The surface of RsbS covered by this antibody combined a largely nonpolar helical stretch with neighbouring loops that offered charged side chains and exposed backbone. RsbS, here from Gammaproteobacteria, is a negative regulator of sigma-B.

Target sequence: MEQAIPINRLKQALIVSFQVDLSLSLLATFEMTLLSRLSEEGIKGVLIDLSGLKTCGCDELMGLLALAKAVEMMGRHCVFVGLRPGLVMGMLDVGMDTSEMVSVASLEQGMELL

Starting antibody Fv: VH: QVQLQESGAGLVKPSETLSLTCGVAGGSISNQIWSWIRQPPGKGLEWIGEIVYKALIWYNPSLKSRVTISVDTSKSQFSLKLSSVTAADTAVYYCARLGYSRSRGQFVEYWGQGTLVTVSS VL: DIQMTQSPSILSASVGDRVTITCRASQSIDRWLAWYQQKPGKAPTLVIYDATTLQSGVPSRFSGTESGTEFTLTISSLQPDDFATYYCQQGDDEPITFGQGTKLEIK

Here is the predicted structure of the unmutated complex.
């Protein structure tokens, strides 16, 4: 039995919280669901809450970055919330250009960017 | 080998701003975790905060309203400002580079020499 | 915030003794525990990271253990250079926190 990642809507935002360890299969299934939700009327972006994510492998980090890029390619904003220093360093190690990354400390701050 | 050196005023008056700079030699300032840690005389260590340049800054919640950490890549320096100081802010201040494990575990890889800052009238 | 409690606060020992310093975390911190040595008037220096990994240049008489939320630093045969204050530090979650220190003194 695979744990589904809930997508909650608040006004113009879809809010996603990763509260468990990531897997590539979980991300692939979730991406399809998230991208279909982006077509809902009035949605301007996604807040990806990573505050509960303690560790993440290199392949899973690449998957997260690919998900964020897919959201942006759909013409929506993607904001990371609650990044920790070690996760940021992991993203840099896989070649992410941090100048393209939009991140904030809280969901409230993320809502303000949408 | 990375070398870290704190500089700044050693005496600060109450209610003013403590300002320190850490010079970084022997390594890149980008894509590293830079931190400030302090130790009141005869007491333990307190993490003030840390920065990954062009990414994010993390502050100790106990100091968050008064602290600013910044980086100047052109000078290979990072800085600490602590506003509205009191005698409780008297401490040896260390700049530091942190290492990490598995995108998570953090430890202090390199310490600066430390500089005593005294808050007194 | 994760509290780190060290014991003992002061430890008196002689050269050649085996000494053990204990650090307990208030919650699980995985293995993200480091130990530092600090001599008077000097900056701390890293001894052990990731609970059990010796930093380069640290003598093999130093070792670390982990068991649940309890961590130890052991010096198997105390040398004169080892008299110092030792701090543990958790690196699992912000704010990063340190134990209150253990002063290792000559008996």

All structures and binding effects described here were inferred by computation, not observed in experiments. The prefixes H: and L: mark the antibody's heavy and light chains, and unprefixed residues belong to the target. Numbering is sequential along each chain.

At the start, H:Ile33, H:Val52 and H:Trp58 gathered around the helical patch of Pro85, Val88 and Met89, while L:Asp93 and L:Glu94 formed salt bridges with Arg84. Each round was built on and compared with the best design so far, called the reference.

## Round 1: H:Tyr53

Swapping H:tyrosine 53 to asparagine in CDR-H2 gave a predicted gain. The tyrosine had found no steady partner, whereas the asparagine hydrogen-bonded to Thr98 and lay against Ser99. Nearby, H:Leu56 left Leu83 for Val88, Thr98 and Met101, although H:Glu50 loosened from Pro85 and H:Ser103 lost a backbone hydrogen bond to Leu87. A short polar side chain probably fitted this target loop better than a bulky ring. The variant became the reference.

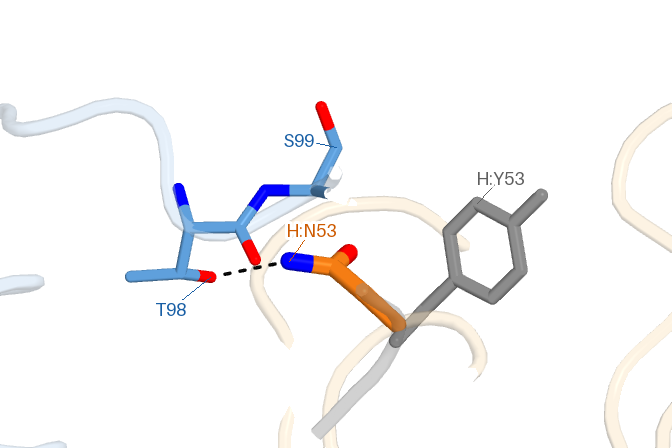
H:tyrosine 53 to asparagine beside Thr98 and Ser99, with the old side chain in gray overlaid on the new pose, the new one in orange and target residues in blue. Throughout, dashed lines are the polar contacts of just the one model drawn; the discussion ignores those that don't recur across predictions.

## Round 2: H:Arg104

Changing H:arginine 104 to methionine in CDR-H3 left predicted binding about the same. The arginine had held its positive charge near that of Lys54, and the neutral methionine rested on Thr55 instead. Any relief from repulsion may have been small, or offset as H:Leu56 lost touch with Thr98. The reference was kept.

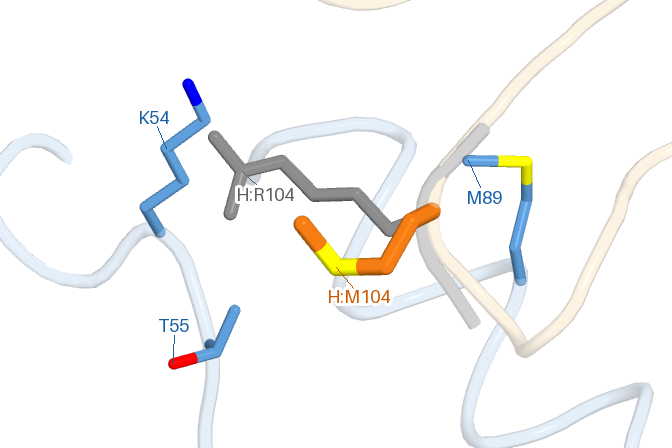
H:arginine 104 to methionine, with Lys54, Thr55 and Met89.

## Round 3: H:Glu50

The swap of H:glutamate 50 to tyrosine in CDR-H2 was predicted to destabilize the complex and was dropped. The glutamate had only grazed Pro85. The tyrosine variant could not be placed reliably, so its contacts offered no explanation.

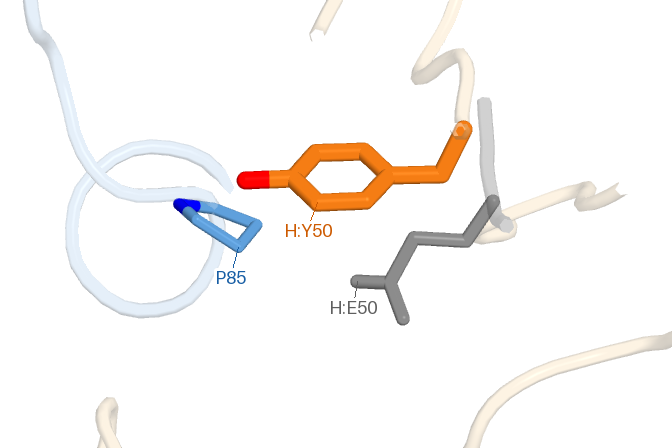
H:glutamate 50 to tyrosine, with Pro85.

## Round 4: H:Ser103

Neither a gain nor a loss was predicted for H:serine 103 to arginine in CDR-H3. The serine had touched Met89 and hydrogen-bonded to Asp93, while the arginine lay against Gly90 and formed a salt bridge with Asp93. One polar interaction apparently replaced another of similar worth, and the serine stayed.

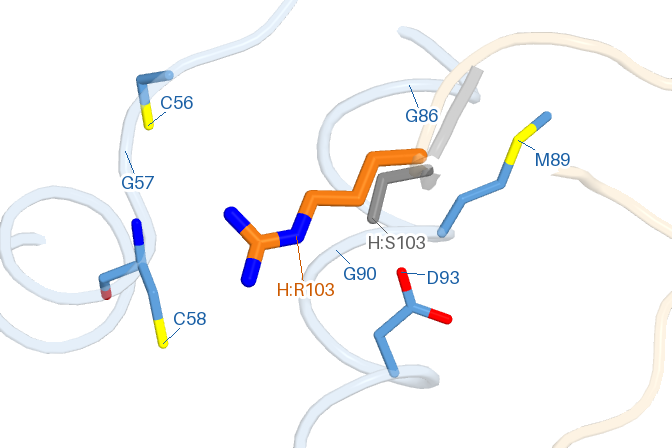
H:serine 103 to arginine, with target residues including Gly86, Met89, Gly90 and Asp93.

## Round 5: H:Ser103

With H:serine 103 to glutamate, the antibody was expected to bind about as well as the reference. The glutamate reached Gly90 but replaced the hydrogen bond to Asp93 with a close approach of like charges. H:Asn53 also lost its hydrogen bond to Thr98, and H:Leu56 slipped off Thr98 and Met101. The contacts did not explain this tolerance, though acceptance of either charge suggested an undemanding position. The swap was not retained.

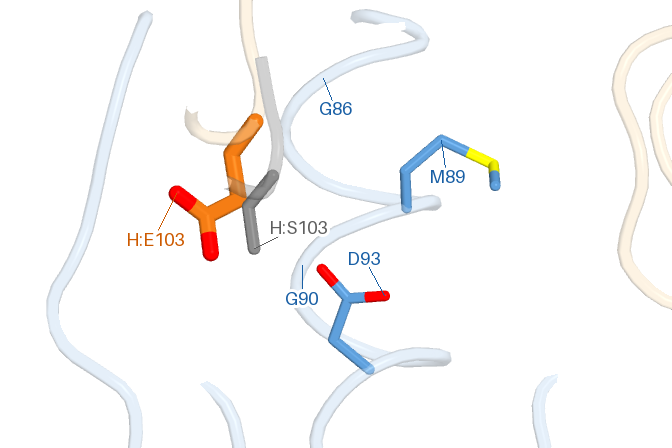
H:serine 103 to glutamate, with Gly86, Met89, Gly90 and Asp93.

## Round 6: H:Ala55, H:Tyr100 and L:Glu94

Together, H:alanine 55 to glutamine, H:tyrosine 100 to tryptophan and L:glutamate 94 to tyrosine made no clear difference to predicted stability. Unlike the alanine, H:Gln55 engaged the target, bonding to the Thr98 backbone and touching Ser99. H:Trp100 kept Met89 and added Gly86, but gave up the hydrogen bond to Asp93. In CDR-L3, L:Tyr94 exchanged Pro85 for Arg84 and Ala105.

Meanwhile, H:Val52 parted from Val88 and H:Trp58 from Arg84. Gains and losses may have cancelled, but the individual effects could not be separated. None of these swaps went forward.

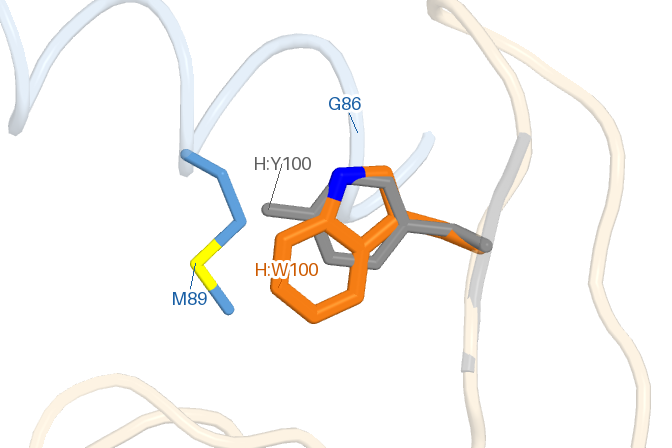
H:tyrosine 100 to tryptophan near Gly86 and Met89, with the old binder overlaid on the new pose.

## Round 7: H:Asn53, H:Ser103 and H:Gln106

Combining H:asparagine 53 to tyrosine, H:serine 103 to leucine and H:glutamine 106 to phenylalanine produced a predicted loss. H:Tyr53 merely brushed Thr98, without the asparagine's hydrogen bond, and H:Leu56 withdrew from Thr98 and Met101. H:Leu103 traded Met89 and Asp93 for Gly86 and Gly90, while H:Phe106 met Pro85 instead of Met89. Undoing the swap of round 1 probably contributed, although the effects of the other two remained unknown. The reference stood.

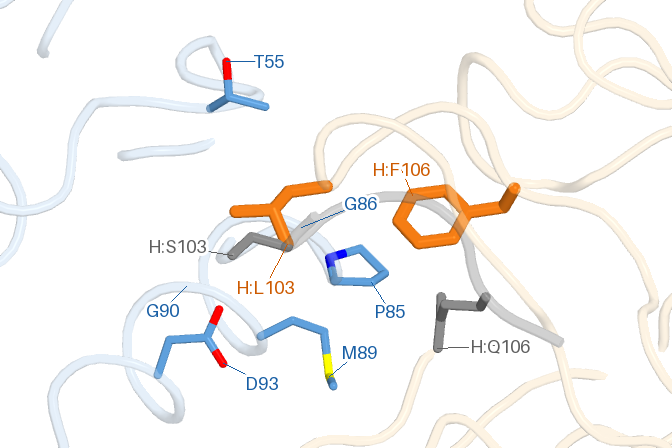
H:serine 103 to leucine and H:glutamine 106 to phenylalanine, with Thr55, Pro85, Gly86, Met89, Gly90 and Asp93.

## Round 8: L:Glu94

Predicted binding held steady after the swap of L:glutamate 94 to isoleucine. Both side chains leaned on Pro85, suggesting that this contact needed some hydrocarbon surface more than a charge. Elsewhere, H:Leu56 lost contact with Thr98. The isoleucine was not adopted.

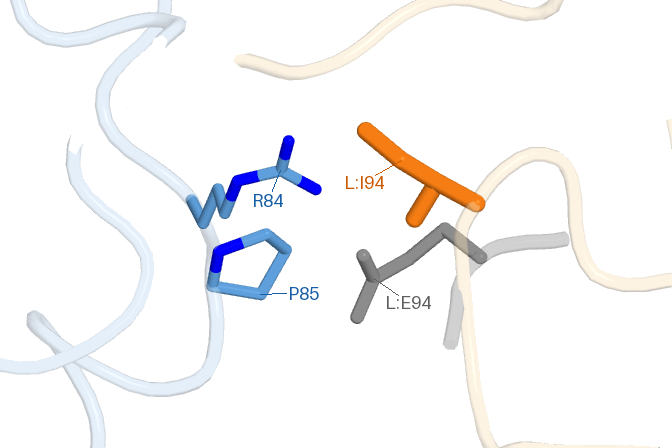
L:glutamate 94 to isoleucine, with Arg84 and Pro85.

## Round 9: H:Ile33

The variant carrying H:isoleucine 33 to phenylalanine in CDR-H1 was expected to be a stronger binder. In the reference, the isoleucine had reached only Met89, whereas the phenylalanine spanned Pro85, Val88 and Met89. Its broad ring probably covered this nonpolar patch more completely. In addition, H:Lys54 gained a salt bridge with Glu100 and H:Ala55 met Val102, although H:Leu56 left Thr98. This design became the reference.

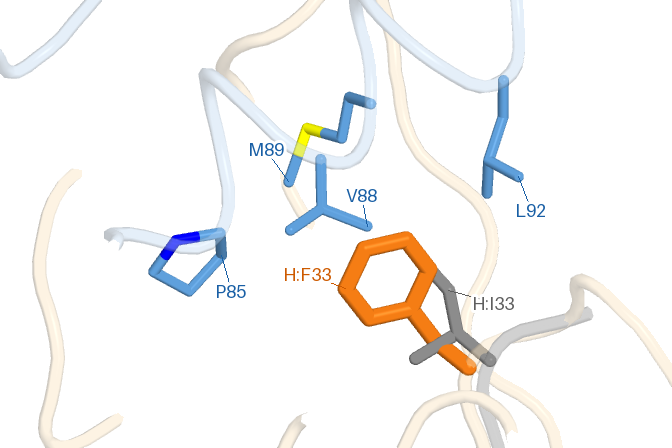
H:isoleucine 33 to phenylalanine, with Pro85, Val88, Met89 and Leu92.

## Round 10: H:Tyr100

Swapping H:tyrosine 100 to leucine in CDR-H3 was predicted neither to stabilize nor to destabilize the complex. The tyrosine had lain against Met89 and hydrogen-bonded to Asp93, while the leucine settled on Leu92. New contacts joined H:Phe33 to Leu92, H:Arg102 to Asp93 and H:Gln106 to Pro85. However, the salt bridges from H:Lys54 to Glu100 and L:Glu94 to Arg84 disappeared, as did the hydrogen bond from H:Ser103 to Asp93. Added packing may have balanced the polar losses. The tyrosine was kept.

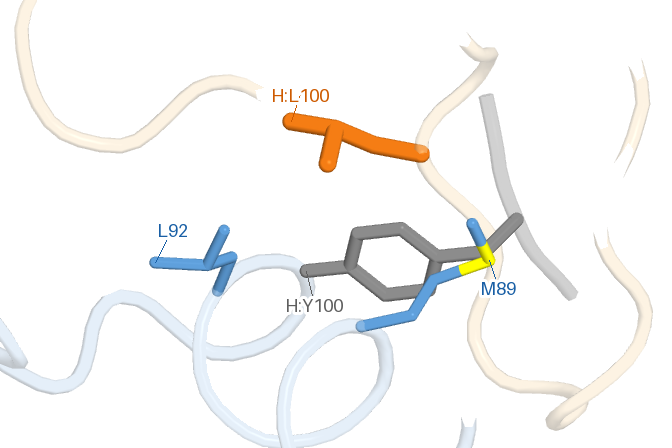
H:tyrosine 100 to leucine near Met89 and Leu92, with the old binder overlaid on the new pose.

## Round 11: H:Phe33

A weaker binder was expected from H:phenylalanine 33 to leucine. The leucine held Pro85 and Met89 but missed Val88, and the antibody shifted. H:Val52 moved from Val88 to Met89, and H:Asn31 and H:Asn53 lost hydrogen bonds to Thr98 and its backbone, respectively. New contacts of H:Glu50 with Pro85 and H:Leu56 with Thr98 apparently did not compensate. Like isoleucine, leucine seemed too small to span the patch, and the phenylalanine remained.

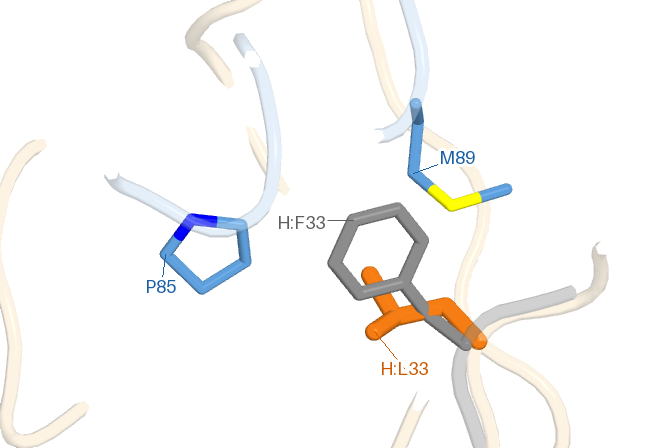
H:phenylalanine 33 to leucine near Pro85 and Met89, with the old binder overlaid on the new pose.

## Round 12: H:Leu56, H:Phe107 and L:Glu94

The joint swaps of H:leucine 56 to isoleucine, H:phenylalanine 107 to tyrosine and L:glutamate 94 to valine were predicted to stabilize the complex. H:Ile56 kept Val88 and Met101 and also reached the target's Ser103, whose backbone gained a hydrogen bond with that of H:Ile57. Neither ring at H:107, in CDR-H3, made a lasting target contact. L:Val94 retained Pro85 without the glutamate's salt bridge to Arg84, and H:Asn31 lost its bond to Thr98.

Beta-branched residues such as isoleucine favor an extended backbone, which might have helped CDR-H2 pair with the target loop, but no swap could be credited alone. All three entered the reference.

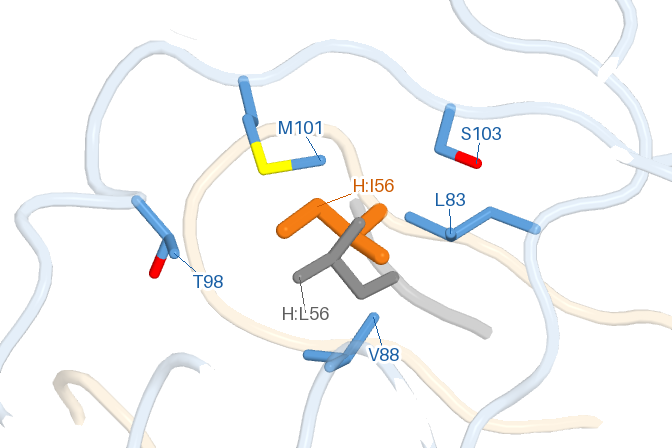
H:leucine 56 to isoleucine, with the target's Leu83, Val88, Thr98, Met101 and Ser103.

## Round 13: H:Ser103

Changing H:serine 103 to aspartate was essentially neutral for predicted binding. The serine's contact with Met89 and hydrogen bond to Asp93 vanished, and the aspartate found no steady partner. As in rounds 4 and 5, the serine's interactions appeared dispensable. The reference was unchanged.

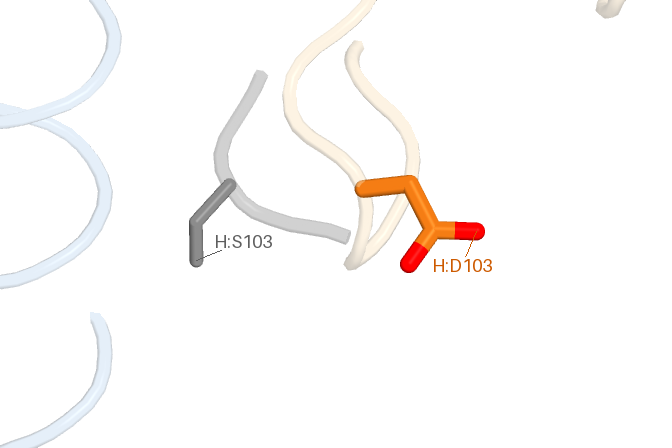
H:serine 103 to aspartate, with the old binder overlaid on the new pose and no target residue near enough to draw.

## Round 14: H:Trp58

A predicted loss followed the swap of H:tryptophan 58 to isoleucine in CDR-H2. The tryptophan had hydrogen-bonded to the Leu83 backbone while covering Arg84, Pro85 and Val88. The isoleucine kept only Pro85, and H:Ile56 lost the target's Ser103, although H:Gln106 gained Pro85. A smaller side chain with no hydrogen-bond donor probably could not replace the indole ring. The tryptophan stayed.

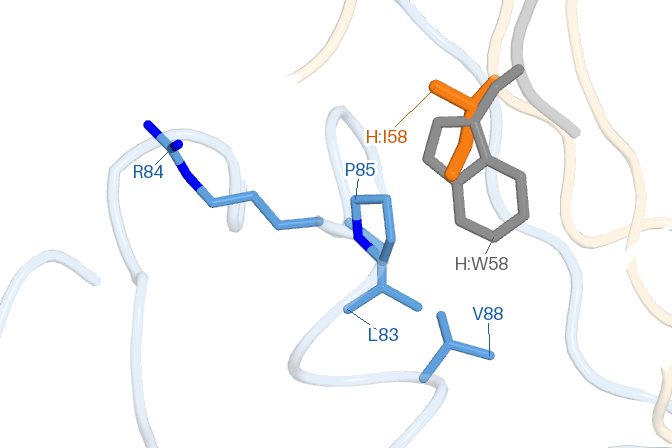
H:tryptophan 58 to isoleucine, with Leu83, Arg84, Pro85 and Val88.

## What the predictions favored

The best design was that of round 12, which was expected to be a far stronger binder than the start. It differed by H:Phe33, H:Asn53, H:Ile56, H:Tyr107 and L:Val94.

Final antibody Fv: VH: QVQLQESGAGLVKPSETLSLTCGVAGGSISNQFWSWIRQPPGKGLEWIGEIVNKAIIWYNPSLKSRVTISVDTSKSQFSLKLSSVTAADTAVYYCARLGYSRSRGQYVEYWGQGTLVTVSS VL: DIQMTQSPSILSASVGDRVTITCRASQSIDRWLAWYQQKPGKAPTLVIYDATTLQSGVPSRFSGTESGTEFTLTISSLQPDDFATYYCQQGDDVPITFGQGTKLEIK

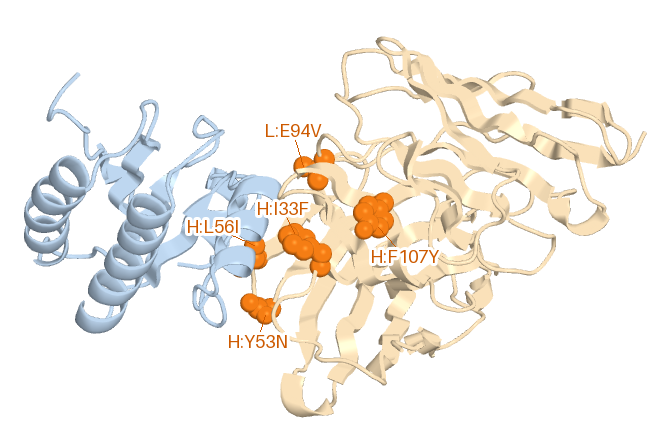
The whole final complex, with the target in pale blue, the binder in pale orange and side chains that differ from the start as orange spheres.

The predictions favored large aromatic side chains over the target's nonpolar helix: phenylalanine at H:33 to span Pro85, Val88 and Met89, and tryptophan at H:58 to add a hydrogen bond to the Leu83 backbone. Along the adjoining loop, they favored a compact polar asparagine at H:53 to bond with Thr98. Isoleucine at H:56, with backbone pairing to the target's Ser103 beside it, was supported only as part of a combination.

Charge mattered less at the positions tested. H:103 accepted either sign, H:104 and L:94 accepted nonpolar residues, and H:100 could do without its hydrogen bond to Asp93. The choices to avoid, according to the predictions, were smaller aliphatic side chains at H:33 or H:58 and a bulky tyrosine at H:50 or H:53.